Minibinder mutations against Fusarium glutathione S-transferase 2

The target was glutathione S-transferase 2 from the Fusarium oxysporum species complex.

Target sequence: MRAEKALKRYKDETIRVVSVLDKALSGREYLVGDKCTFADLAFVPWASLIPYIFGDDVADLQLDKKYPAYTAWYKATSDRASVQKMFRDSQAAMAAAA

Starting binder: SVEHLELLVEIIEGVIREYSWLLNDKESEIYKRMSPRMLRLIAMAKRLAEAVKRILKRMLEEERRRAQ

All structures and changes in binding described here were computed, not measured.

1. L7P+A45W was predicted to improve binding greatly over the starting design. In binder helix 3, A45 had touched only target P45, whereas tryptophan also reached L49 and F87. In helix 1, proline gave up the leucine's contacts with target K23 and A24 and merely grazed V20. The indole's coverage of nonpolar surface seems the likelier source of the gain, since proline usually strains a helix, but neither mutation was tested alone. This design became the current lead.

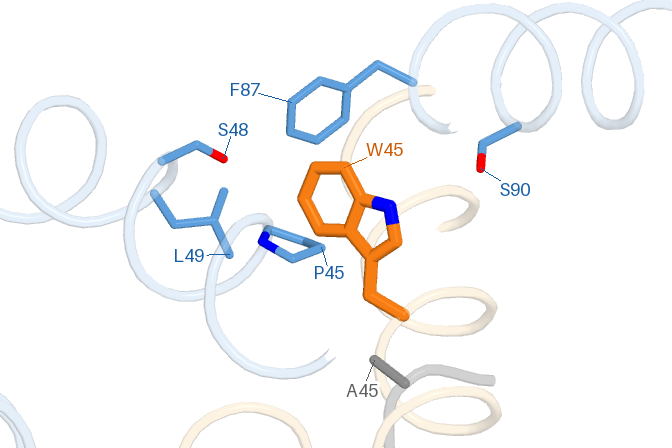
Binder A45W near target P45, L49 and F87, with the old side chain in gray, the new one in orange and target residues in blue. These views use one predicted model apiece and draw its polar contacts as dashes; the discussion ignores those that don't recur across predictions.

2. L22R scored far below the current lead. Both side chains, in binder helix 1, lay against target Y10 and I53, but the backbone hydrogen bonds from binder positions 21 and 22 to Y10 disappeared. A charged group was probably a poor match for this aromatic and aliphatic patch.

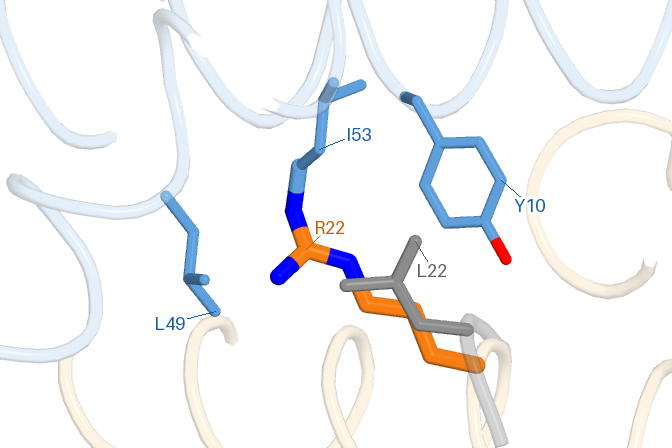
Binder L22R beside target Y10, L49 and I53.

3. E18I+R37I was predicted to be tolerated, leaving the lead unchanged. In helix 1, isoleucine kept the glutamate's contacts with target Y10, E13 and W46 but could not replace its hydrogen bonds to T14 and W46. In helix 3, R37 had only brushed target M94, while I37 settled against A93, M94 and A97. The added nonpolar contact may have offset the lost bonds.

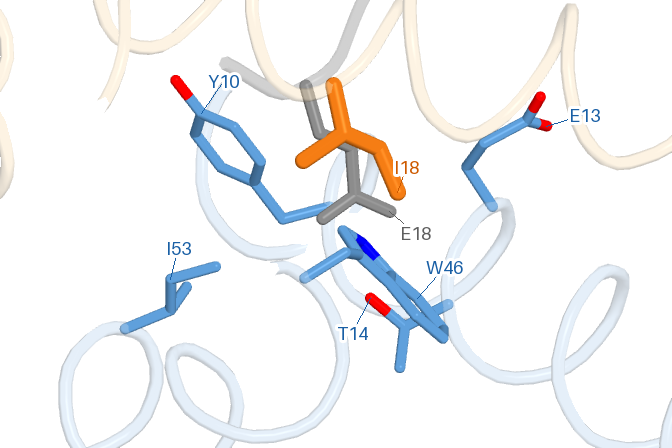
Binder E18I among target Y10, E13, T14 and W46.

4. E18D was expected to reduce affinity. Aspartate preserved the charge and the hydrogen bond to target W46 but lost the bonds to the side chain and backbone of T14. Being one methylene shorter, it apparently could not reach both partners.

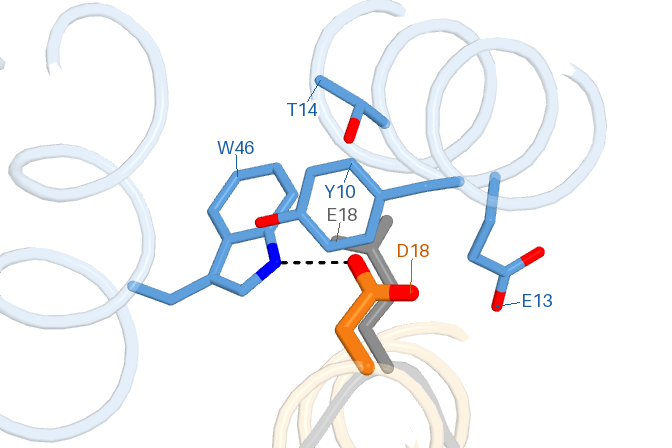
Binder E18D with target Y10, E13, T14 and W46.

5. I11V scored level with the current lead and was not kept. This helix 1 position faced a hydrophobic patch of target V17, V20, L21 and F43, and valine retained all but L21. That contact therefore seemed dispensable, although new contacts between binder residues 35, 37 and 38 and the target's C-terminal end may have compensated.

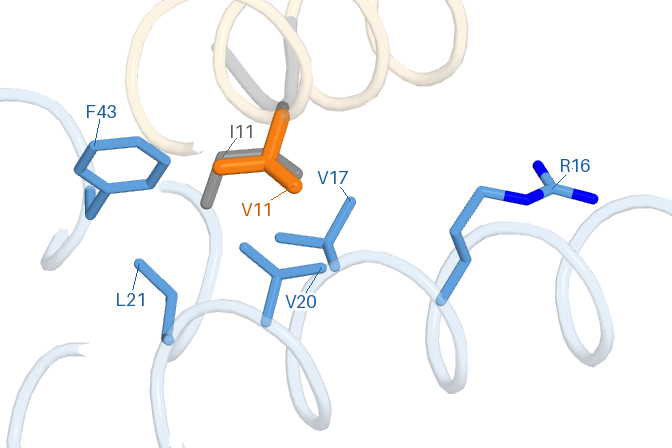
Binder I11V facing target V17, V20, L21 and F43.

6. I11V+Y19F made little difference to predicted binding, so the lead stood. Valine again lost target L21. Further along helix 1, phenylalanine rested on target W46 and L49 as tyrosine had, without the hydrogen bond to the W46 backbone. Since I11V alone was neutral, the tyrosine hydroxyl appeared to contribute little.

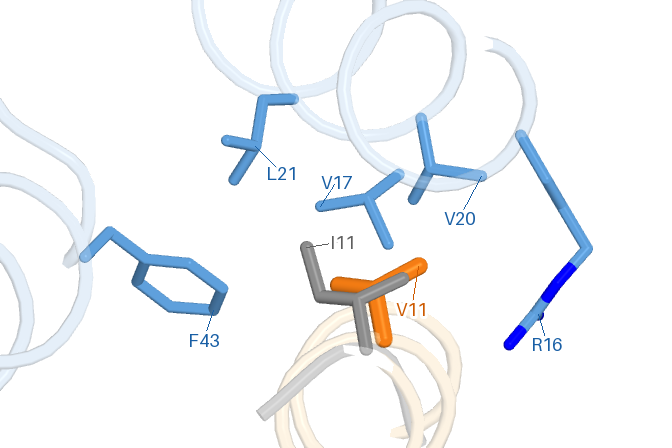
The I11V mutation of I11V+Y19F, near target V17, V20, L21 and F43.

7. M44R was predicted to be tolerated but was not carried forward. The methionine in binder helix 3 had leaned on target S90 and M94, while arginine found no lasting partner. Binder S35 and R37 gained contacts around target A93, so the methionine's contribution was probably either small or easily replaced.

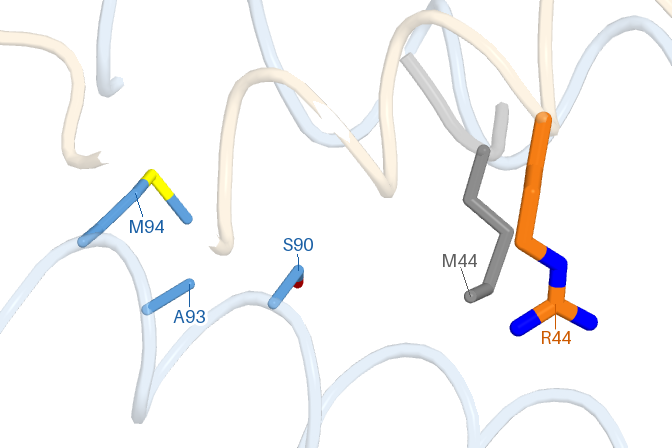
Binder M44R near target S90, A93 and M94.

8. I11A was expected to enhance affinity and became the current lead. Alanine still touched target V20 and F43 but no longer V17 or L21. Elsewhere, binder E18, M38 and L48 gained contacts with target T14, L49 and A42, respectively. Alanine favors a helix more than the beta-branched isoleucine and valine do, and its size may have let the binder seat better. Either effect could explain why trimming only to valine had achieved little.

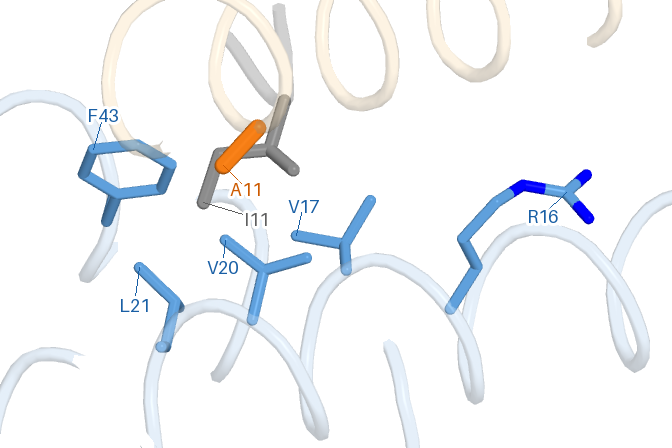
Binder I11A opposite target V17, V20, L21 and F43.

9. E18R+L48M was predicted to be severely damaging. Arginine lost the glutamate's hydrogen bonds to target T14 and W46 and ended up by Y10 and the like-charged R9. In helix 3, residue 48 exchanged target A42 for P45, W46 and L49 as the whole binder shifted, and binder A11 and V15 came away from target F43. The charge reversal is a plausible cause, though the methionine's share could not be separated.

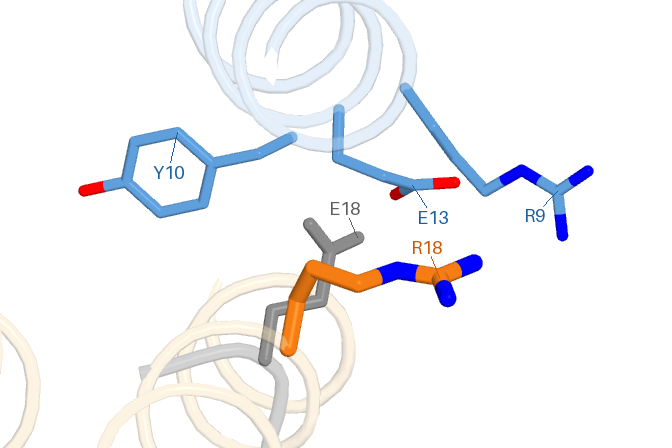
Binder E18R near target R9, Y10 and E13, with the previous binder superimposed on the new pose.

10. A11V+E18L scored below the current lead. Valine added target L21 to the alanine's contacts, while leucine lay against target Y10, E13 and W46 without the glutamate's hydrogen bonds. Both mutations may have cost something, as one restored beta branching at position 11 and the other removed a polar anchor.

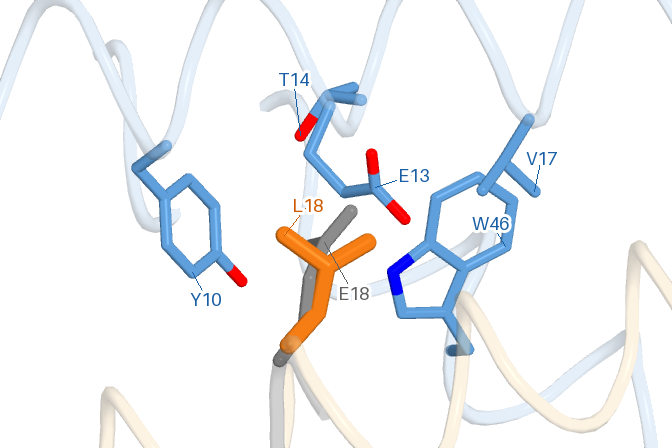
Binder E18L among target Y10, E13, T14 and W46.

11. L8D+L22F was predicted to impair binding sharply. Binder L8, in helix 1, had touched target L31, and L22 had touched Y10. The mutant docked in a different arrangement, with D8 at target Y52 and F22 at A42. Putting a charge on a hydrophobic contact could have undone the original fit, as could the bulkier ring, and the new contacts did not distinguish the two.

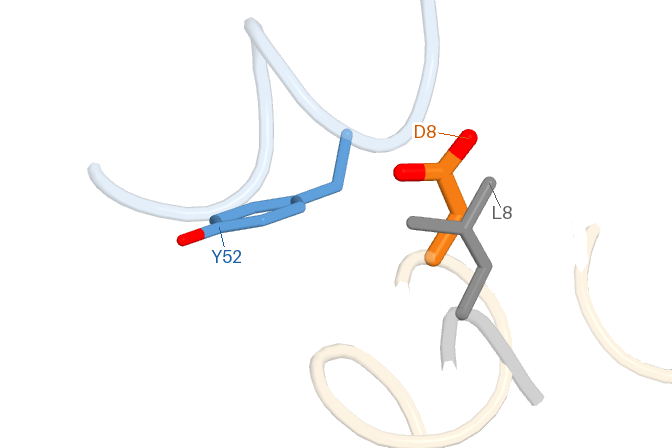
Binder L8D and target Y52, with the previous binder overlaid on the new pose.

12. L5F+L48Y was predicted to be advantageous, and both mutations were carried into the current lead. Near the start of helix 1, L5 had lacked a consistent partner, whereas phenylalanine reached V32 in a target loop. In helix 3, tyrosine kept the leucine's contact with target A42 and added L41. Each ring seemed to cover more nonpolar surface, but the gain could be assigned only to the pair.

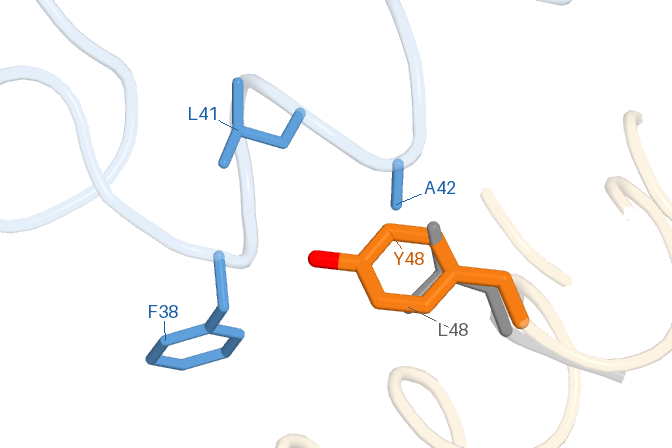
Binder L48Y beside target F38, L41 and A42.

13. M44R+W45D was expected to reduce affinity drastically. In the lead, binder M44 met target S90 and W45 covered P45 and L49. The mutant could not be placed reliably on the target, so its contacts were unknown. Because M44R had been tolerated in an earlier lead, suspicion fell on W45D, which put a small, charged side chain where a large ring had shielded hydrophobic surface.

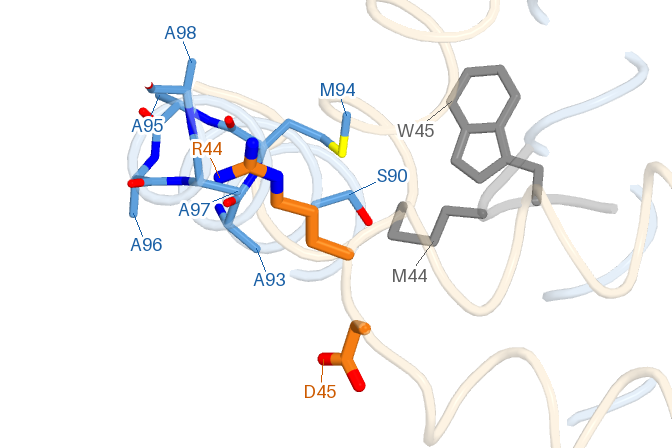
Binder M44R+W45D superimposed on the earlier design's pose, with target S90 and A93 through A98.

14. R37T scored below the current lead. Arginine had made only glancing contact with target Q91 and M94, and threonine just skimmed M94. These contacts did not explain the result, though threonine's weaker preference for helices may have mattered.

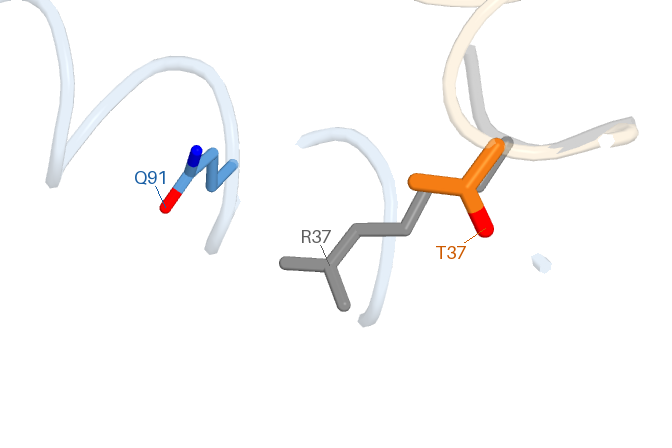
Binder R37T near target Q91.

15. P7M+E18W left expected affinity about the same and was not adopted. Where proline had scarcely reached target V20, methionine lay along V20, K23 and A24. Tryptophan lost the glutamate's hydrogen bonds to target W46 and the T14 backbone, but still bonded to T14 and spread onto Y10, L49 and I53. Binder F5 and Y19 lost target V32 and L49, respectively, so gains and losses may have cancelled.

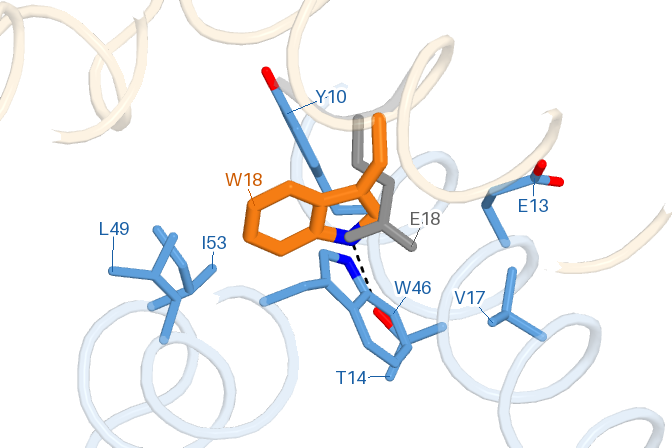
Binder E18W among target Y10, T14, W46, L49 and I53.

16. D25I was predicted to impair binding. The aspartate, in the loop after binder helix 1, had formed a salt bridge with target R9, whereas isoleucine only brushed A6. Binder W21 also slipped from target R9 and E13 toward A6. The charge pair probably helped hold this end of the interface in place.

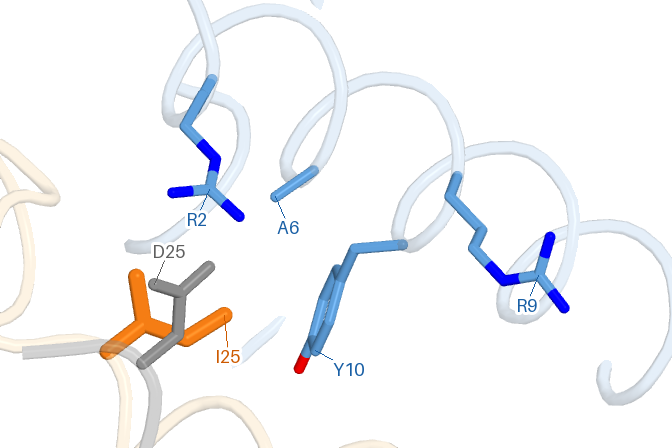
Binder D25I with target R2, A6, R9 and Y10.

17. G14L+L22Y was predicted to be damaging. In helix 1, leucine pressed against target R16 and V17, which glycine had hardly touched. Tyrosine at position 22 added target L49 to the existing Y10 and I53 contacts, while binder E18 lost its packing against target T14. The extra contacts did not account for the decline, although crowding near binder E18 or a poorly accommodated hydroxyl might have.

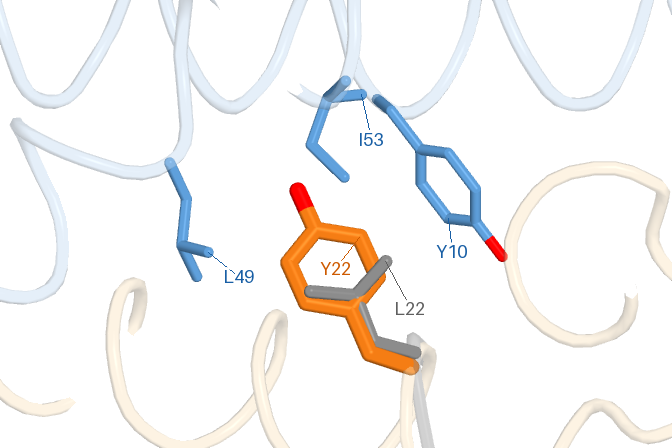
Binder L22Y beside target Y10, L49 and I53.

The best of the series was design 12, which carried L5F+L7P+I11A+A45W+L48Y and was predicted to bind far better than the start, with a confidently modelled interface.

Its sequence: SVEHFEPLVEAIEGVIREYSWLLNDKESEIYKRMSPRMLRLIAMWKRYAEAVKRILKRMLEEERRRAQ

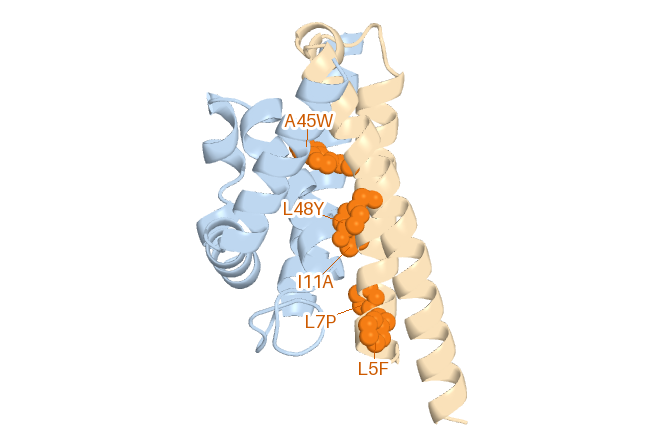
The final complex, with the target in pale blue, the binder in pale orange and side chains that differ from the start as orange spheres.

Overall, the predictions favored hydrophobic coverage of this target, supported by well-placed polar groups. On binder helix 3, that meant a large ring at position 45 over target P45 and L49, and tyrosine at 48 against L41 and A42. On helix 1, it meant F5 and L8 against the target's L31 and V32 loop, a small alanine at 11 facing V20 and F43, and leucine at 22 against Y10 and I53. Either tyrosine or phenylalanine served at binder position 19, over target W46 and L49. Binder F5, P7, W45 and Y48 all arrived in pairs, so their individual worth remained uncertain, especially for the proline.

Among the binder's polar residues, the predictions favored D25 paired with target R9, and E18 hydrogen bonded to T14 and W46. Isoleucine or tryptophan at 18 broke even, but each was tested only alongside a second mutation that added contacts. The changes to avoid were arginine at 22, a shorter acid at 18, isoleucine at 25 and threonine at 37. Paired mutations also argued against an acid at 8 or 45, a positive charge at 18, and enlarging 14 and 22 together. More contact at a position did not reliably mean better predicted binding.